Engineer: The target is a BrnT family toxin from the Microgenomates group: MKFKDLAGFDWNKANKQKNLVKHKVYYKECEEVFFNKPLIFFQDEKHSLKEKRYGVFGQTNNKRLLTIIFTIRNNKVRAISARDQNKKERKQYEQN

The starting antibody Fv, with each chain numbered sequentially, is: VH: QVQLVQSGAEVKKPGSSVKVSCKASGGSISNDFIIWVRQAPGQGLEWMGRIFPSRGVINYAQKFQGRVTITADKSTTTAYMELSSLRSEDTAVYYCAREPYDIDVTGAADWGQGTLVTVSS VL: DIQMTQSPSTLSASVGDRVTITCRASQSVRSYVAWYQQKPGKAPKLLIYKASTLQSGVPSRFSGSGSGTEFTLTISSLQPDDFATYYCQQMTFLPYTFGQGTKLEIK

Folding the sequences together gives this model.
Amino acid sequence: MKFKDLAGFDWNKANKQKNLVKHKVYYKECEEVFFNKPLIFFQDEKHSLKEKRYGVFGQTNNKRLLTIIFTIRNNKVRAISARDQNKKERKQYEQN
Amino acid sequence: QVQLVQSGAEVKKPGSSVKVSCKASGGSISNDFIIWVRQAPGQGLEWMGRIFPSRGVINYAQKFQGRVTITADKSTTTAYMELSSLRSEDTAVYYCAREPYDIDVTGAADWGQGTLVTVSS
Amino acid sequence: DIQMTQSPSTLSASVGDRVTITCRASQSVRSYVAWYQQKPGKAPKLLIYKASTLQSGVPSRFSGSGSGTEFTLTISSLQPDDFATYYCQQMTFLPYTFGQGTKLEIK
């Protein structure tokens, strides 16, 4: 699936606020990740019996390294969580 | 396959503004980056900024932040770059280019013909 | 901003020669480097992207290599059409900076 074929992002007040409060991640930083490189997608098949979950490792415009878990709804990205990469994820991201 | 045609050369006075257009044909530019690059006479290439029209994503090089405005009109498949507070060192050929968006990085594959902007008193 | 430094600034060579142009980044840009060819009065033309991938329609005598901070563009057997200025560009960190250019001249 190519991200550029999606209609954009599915934001509501709740998921904007959740990532900001819990992880200090502004929703626009989440959007930036999808337009900066490297961008490493993965799929969470174990936990997606009802709704497929995807993940991405990427960076913001200010080089902040994020892990974003998301699903696709109505041809849009719906962020489930957005947080800083942990140590293992940063090592994996650096290898790309 | 995408052709980019830019507006014609301009002569400007210091302190004024210039707006260069970049019209695409033979394909859509909505879901790719359009970048702006300039080249002063006898000098190298300088990245100025980019736009992703369908999402309104815009980034500027810090050097131009506050003086450059990049826009796009999706209905006419045209991107624009406006540079304000012109100085003599802004004399350059200004290029637009299309950078296909993909999971992998691809370079600027299609280039406009360039627009010479001369800033002199 | 990431500085991209090309060497040499000018290179003189003959038709048939093998030439190598190098580009050094001030910090790692992984593999996200593109190479362009530019002739006087013309727009740049994309040759190589992602360090080593040949753009469609570019002759196979052009090749690229490198990762991290060191990158090379190689022309295996120079043709008359290859005398031009060559630029590298990093595409990892905004702004996507270019090298200063290498002018390839006929000897």

Analyst: All structures and outcomes here are computed predictions, not verified by measurement.

Engineer: Does VL F93L/L94E strengthen binding?

Analyst: No, predicted binding gets much weaker. In the parent, the best design so far, VL Phe93 rests against target Gln59 and Lys63, and VL Leu94 against target Asn61. The variant has no reliable placement, so the cost of removing a ring or adding a charge is unclear.

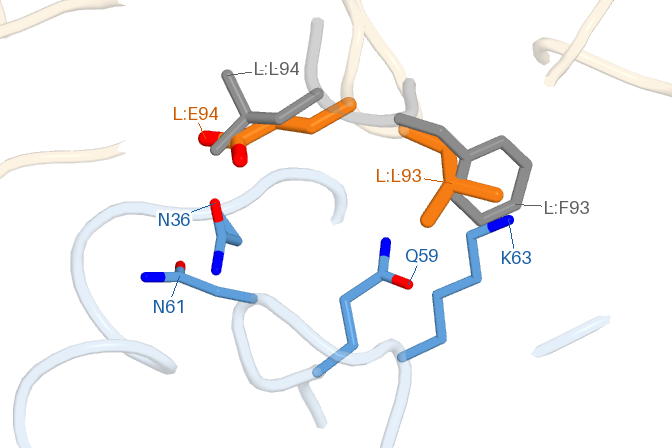
VL F93L/L94E near target Gln59, Asn61 and Lys63, with old side chains gray, new ones orange and target residues blue. The close-ups each come from a single predicted structure, whose polar contacts are dashed; a bond that most other predictions lack is treated as absent in the text.

Engineer: Could VL R30Y/Y32W/L94F/Y96V give a tighter hold?

Analyst: No, a far looser predicted hold, with no dependable pose. The parent's VL Arg30 hydrogen-bonds to the backbone of target Tyr93 and Glu94, and VL Tyr32 lies against target Pro38. Bulkier rings may fit poorly here.

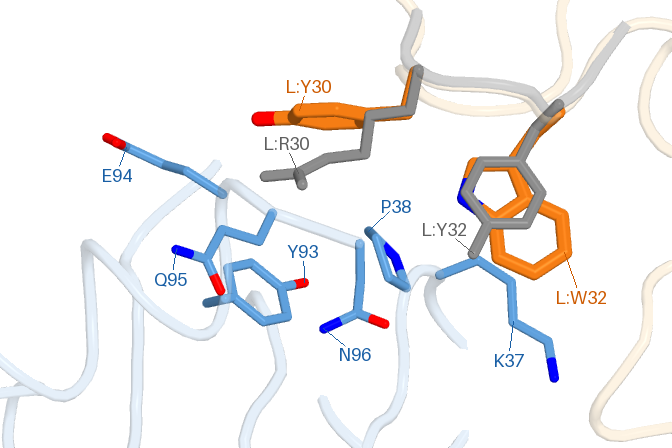
VL R30Y/Y32W on the parent's pose, near target Pro38, Tyr93 and Glu94.

Engineer: Is VH F52Y/Y101S with VL T92Q/F93V harmful or helpful?

Analyst: Very harmful, apparently: the model cannot place it confidently. VH Tyr101 normally covers target Phe3, Lys4 and Phe35 and hydrogen-bonds to the Phe34 backbone. Serine is probably too short for that, though the other changes may contribute.

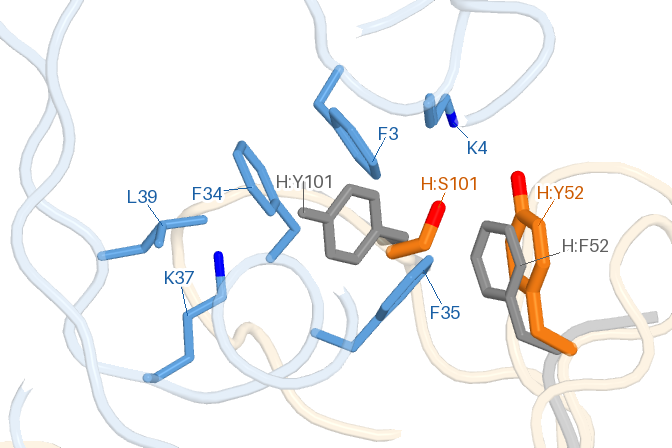
VH F52Y/Y101S on the parent's pose, near target Phe3, Phe34 and Phe35.

Engineer: How does VH F33Y with VL R30E/F93Y/L94T change affinity?

Analyst: It probably lowers it sharply, and no clear pose emerges. VH Phe33, which leans on target Phe35, gains a polar hydroxyl. VL position 30 turns negative beside target Glu94, where repulsion is plausible.

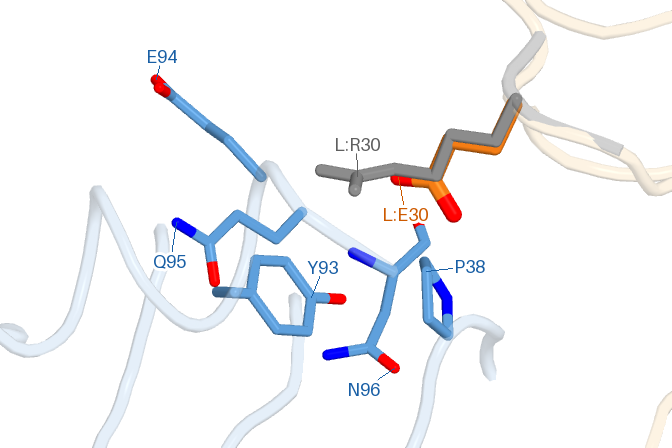
VL R30E on the parent's pose, near target Pro38 and Glu94.

Engineer: Does VH F52L/R55K/Y101G with VL Y96F represent an improvement?

Analyst: No, a large predicted regression, without a trustworthy pose. The three VH residues replaced all touch target Phe35, so shrinking them together may strip away much of its hydrophobic cover.

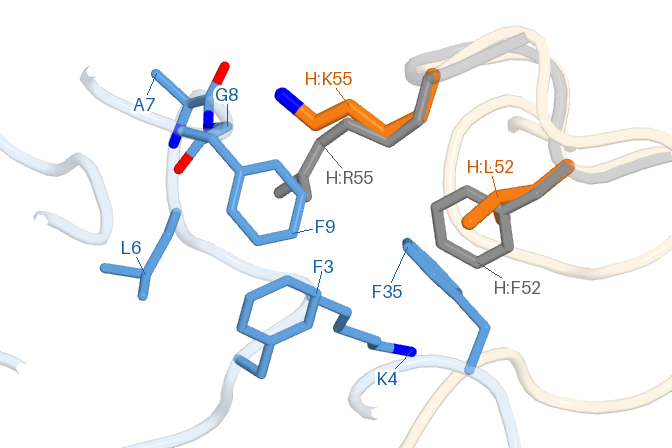
VH F52L/R55K on the parent's pose, near target Leu6, Ala7 and Phe35.

Engineer: Say whether VH V105H with VL L94Q raises binding.

Analyst: It does, by a large predicted margin, and this becomes the parent. VL Leu94 simply rested on target Asn61, whereas glutamine hydrogen-bonds to both Asn36 and Asn61. VH His105 only grazes target Lys37, as valine did, and VH Arg55 loses its bond to the target Leu6 backbone. Matching amide with amides is the likelier explanation, although neither change is tested alone.

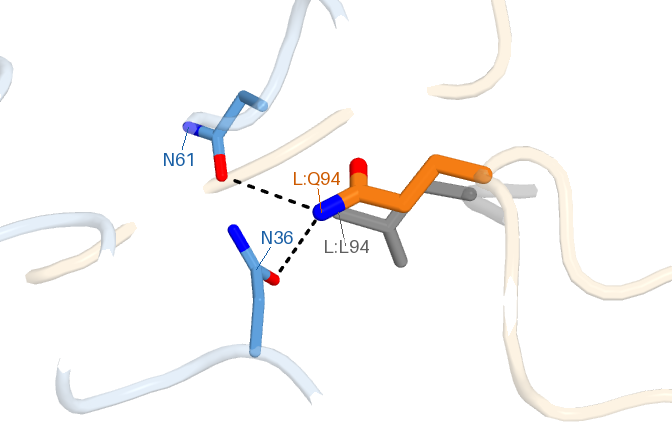
VL L94Q beside target Asn36 and Asn61.

Engineer: Does VL R30L/T92S/F93I/Q94L strengthen binding?

Analyst: No, computed binding gets much weaker and the pose is uncertain. Leucine side chains cannot make the hydrogen bonds from VL Gln94 to the target asparagines, or from VL Arg30 to the target Tyr93 backbone.

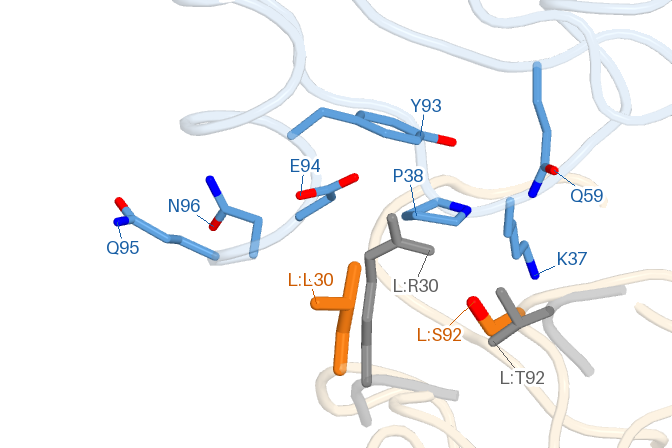
VL R30L/T92S near target Pro38, Gln59 and Tyr93.

Engineer: Could VH I103W with VL T92L give a tighter hold?

Analyst: No, the modelled hold is far looser. VH Trp103 keeps target Phe41 and reaches Phe3, but loses the backbone bond to Lys37. VL Leu92 meets target Pro38 and gives up the backbone bond to Gln59. The extra packing seemingly cannot repay those losses.

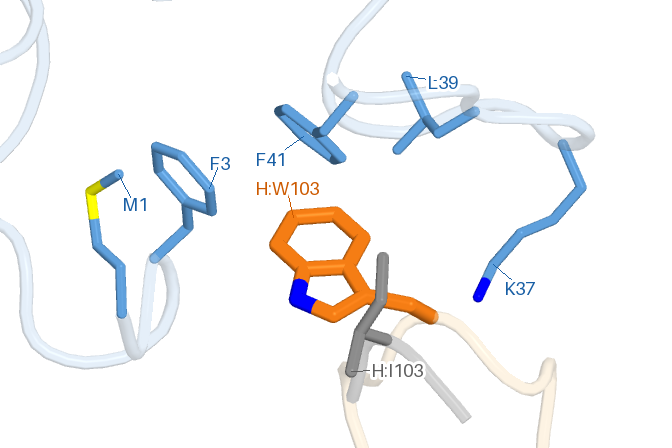
VH I103W near target Phe3, Lys37 and Phe41.

Engineer: Is VH F33W/R50K/I103N with VL R30S harmful or helpful?

Analyst: Strongly harmful, going by the model, which finds no convincing pose. VH Arg50 bonds to target Asn36 and the Phe35 backbone, a bridge lysine may not reproduce. Asparagine at VH 103 also replaces a hydrophobic partner of target Phe41 with a polar one.

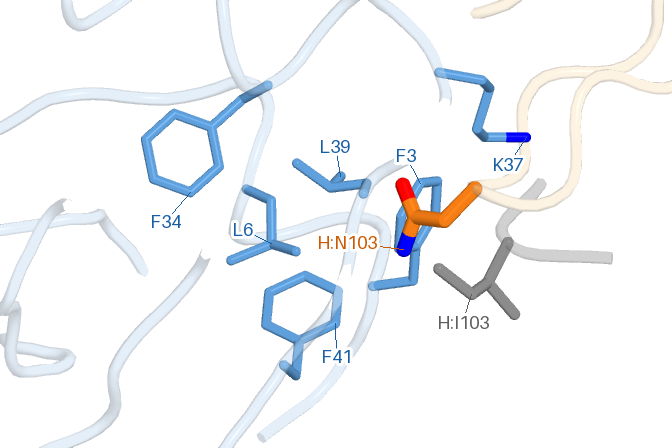
VH I103N on the parent's pose, near target Lys37 and Phe41.

Engineer: How does VH F52W with VL R30Q change affinity?

Analyst: It probably lowers it greatly, leaving the placement unresolved. Tryptophan may crowd target Phe35, while glutamine lacks the reach and charge of VL Arg30 beside target Tyr93 and Glu94.

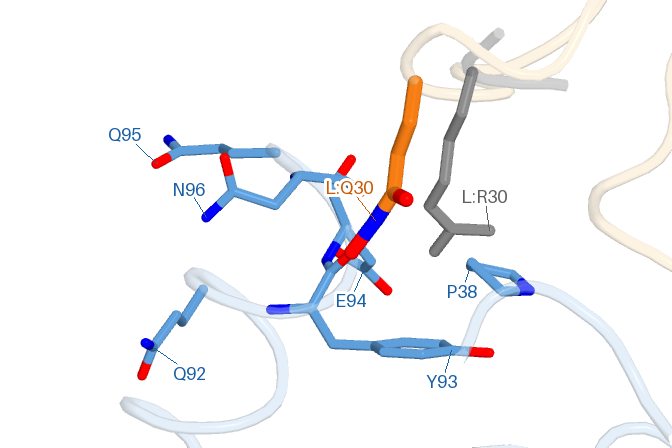
VL R30Q near target Pro38, Tyr93 and Glu94.

Engineer: Does VH N31L/F52V represent an improvement?

Analyst: No, a major predicted regression. VH Asn31 only brushed target Lys4, while leucine contacts Leu6, Gly8 and Phe35, and VH Val52 still touches Phe35. However, the binder shifts. VH Arg55 gains a salt bridge to target Glu31, but VH Asp102 and VL Thr92 lose their backbone bonds to target Lys37 and Gln59, which may matter more.

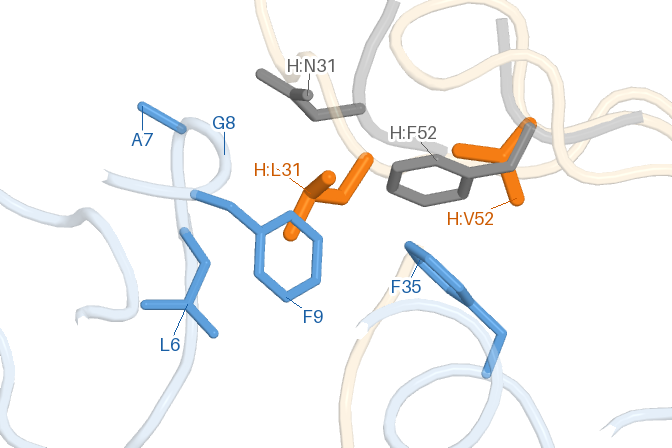
VH N31L/F52V near target Leu6, Gly8 and Phe35, with the parent laid onto the new pose.

Engineer: Say whether VH V57I/I103M with VL M91P/T92V raises binding.

Analyst: It doesn't; predicted binding falls. VH Ile57 and Met103 preserve packing on target Phe35 and Phe41. Target Lys37 gains a salt bridge with VH Glu99 and a backbone bond from VL Pro91, but loses those from VH 102 and 103. VL 92 also drops its bond to target Gln59. The exchange looks unfavorable overall.

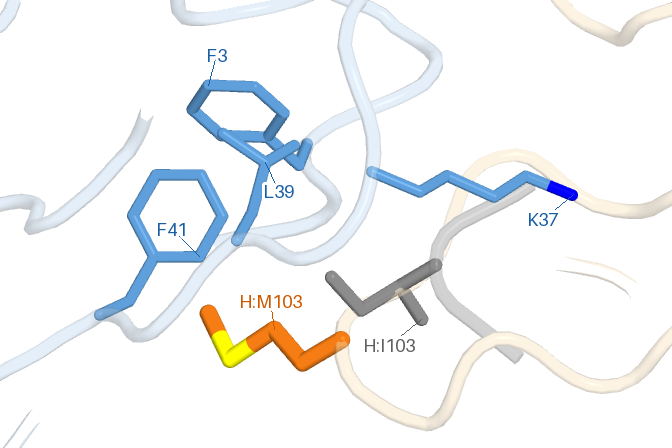
VH I103M near target Lys37 and Phe41.

Engineer: Does VH R55Y with VL R30L strengthen binding?

Analyst: No, binding is expected to weaken. VH Tyr55 spreads across target Phe3, Lys4, Gly8, Phe9 and Phe35, bonding to the Phe3 backbone instead of Ala7. VL Leu30 retains target Pro38 and Glu94 but loses the Tyr93 bond. That loss, or removing two positive charges, may outweigh the broader packing.

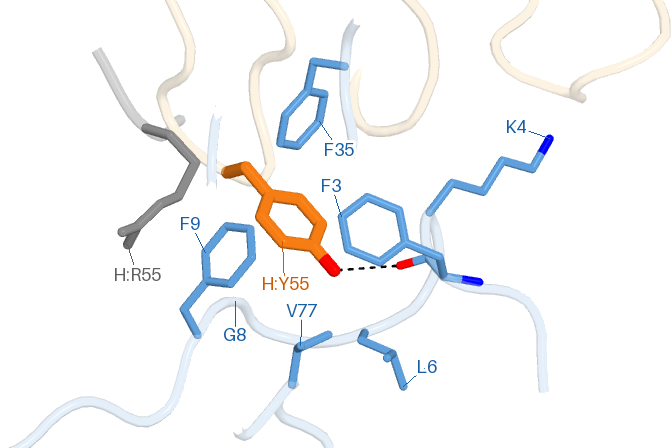
VH R55Y near target Phe3, Lys4, Phe9 and Phe35.

Engineer: Could VH N31D/I34V/A109P with VL S31K give a tighter hold?

Analyst: Yes, a tighter predicted hold, making this the parent. VH Asp31 forms a backbone hydrogen bond with target Lys4, which asparagine scarcely touched. The other three positions have no consistent target contact before or after. VH Tyr101 adds a backbone bond to target Lys4 and packing on Phe34, and VL Arg30 bonds to the target Asn96 backbone. The loops may settle better, but no single change can be credited.

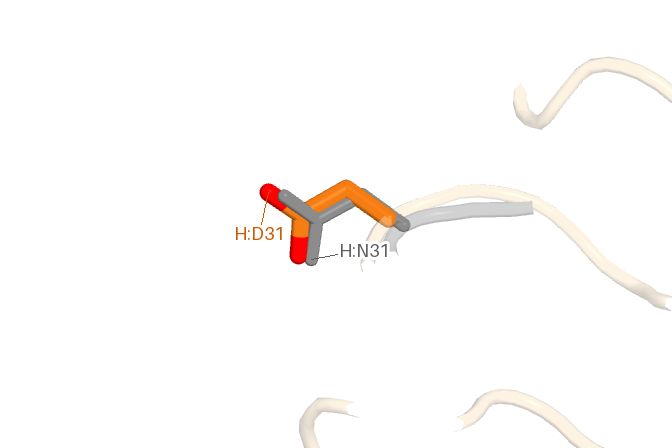
VH N31D, with no target residue near enough to be drawn.

Engineer: Is VH F33M/F52L harmful or helpful?

Analyst: Very harmful, apparently, as the model yields no firm pose. Both phenylalanines press against target Phe35, and VH Phe52 also meets target Ala7. The replacements remain hydrophobic, suggesting that at least one ring matters for its shape.

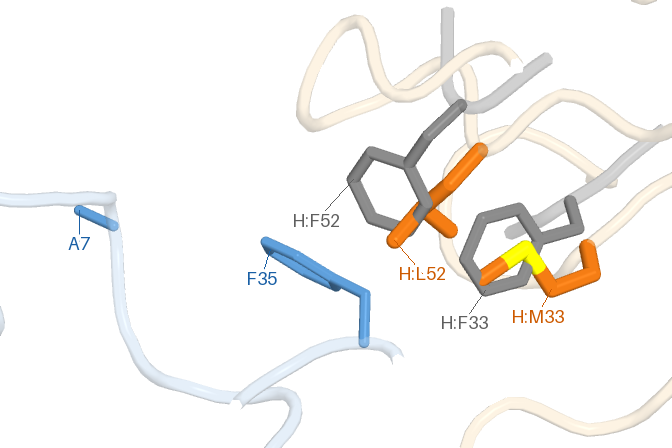
VH F33M/F52L near target Ala7 and Phe35.

Engineer: How does VH F52Y/Y101F change affinity?

Analyst: It probably lowers it substantially. VH Tyr52 keeps target Phe35 but loses Ala7. VH Phe101 still covers target Phe3, Lys4 and Phe35, yet loses Ala7, Phe34 and both hydrogen bonds. Tyrosine's hydroxyl may anchor position 101, though an unwelcome hydroxyl at 52 could also contribute.

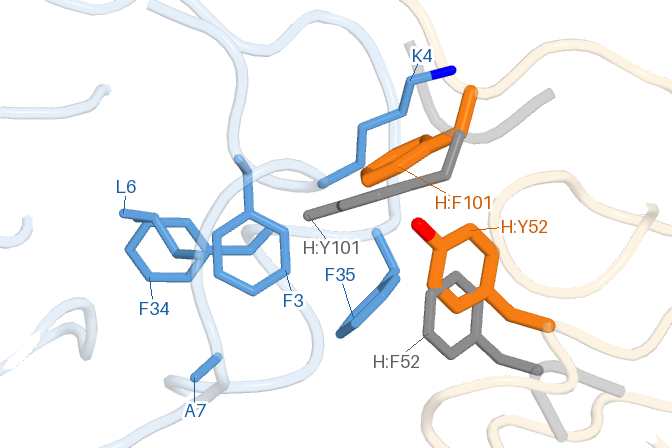
VH F52Y/Y101F near target Lys4, Ala7, Phe34 and Phe35.

Engineer: Does VH R55A/Y101V represent an improvement?

Analyst: No, a steep predicted regression, with no credible pose. Alanine cannot supply VH Arg55's bond to the target Ala7 backbone, and valine has neither the ring nor the hydroxyl of VH Tyr101.

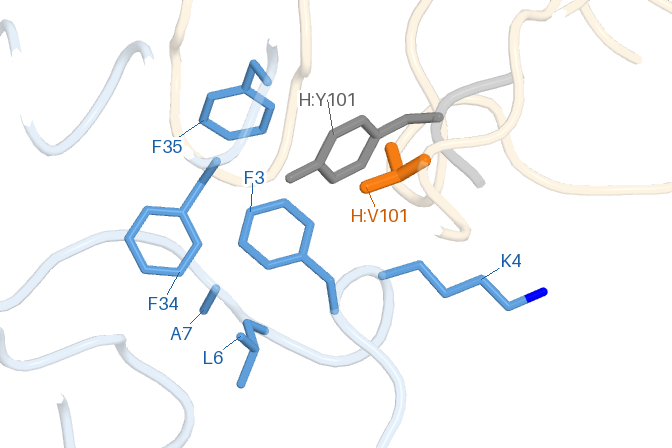
VH Y101V near target Phe3, Phe34 and Phe35.

Engineer: Which design comes out best?

Analyst: The one carrying VH N31D/I34V/V105H/A109P and VL S31K/L94Q, with a confidently modelled interface and far better predicted binding than the start: VH: QVQLVQSGAEVKKPGSSVKVSCKASGGSISDDFVIWVRQAPGQGLEWMGRIFPSRGVINYAQKFQGRVTITADKSTTTAYMELSSLRSEDTAVYYCAREPYDIDHTGAPDWGQGTLVTVSS VL: DIQMTQSPSTLSASVGDRVTITCRASQSVRKYVAWYQQKPGKAPKLLIYKASTLQSGVPSRFSGSGSGTEFTLTISSLQPDDFATYYCQQMTFQPYTFGQGTKLEIK

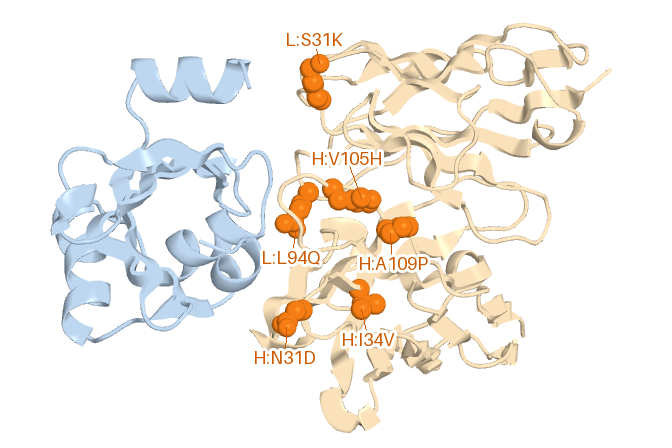
The final complex, target pale blue and binder pale orange, with side chains that differ from the start as orange spheres.

Engineer: What does this target want from a binder?

Analyst: The predictions favor aromatic cover for target Phe35 from VH Phe33, Phe52 and Tyr101, with that tyrosine also bonding to the target Phe34 backbone. Target Phe3 and Phe41 suit a moderate hydrophobe, VH Ile103. Target Lys4 pairs with acidic VH Asp32, and target Asn36 and Asn61 suit an amide, VL Gln94. Arginines at VH 50, VH 55 and VL 30 reach the target's backbone, while VL Tyr32 and Phe93 cover target Pro38 and Lys63 respectively.

The predictions argue against replacing those rings or arginines, and against adding bulk at the expense of backbone bonds to target Lys37 and Gln59. Since every variant combines changes, these preferences remain inferences.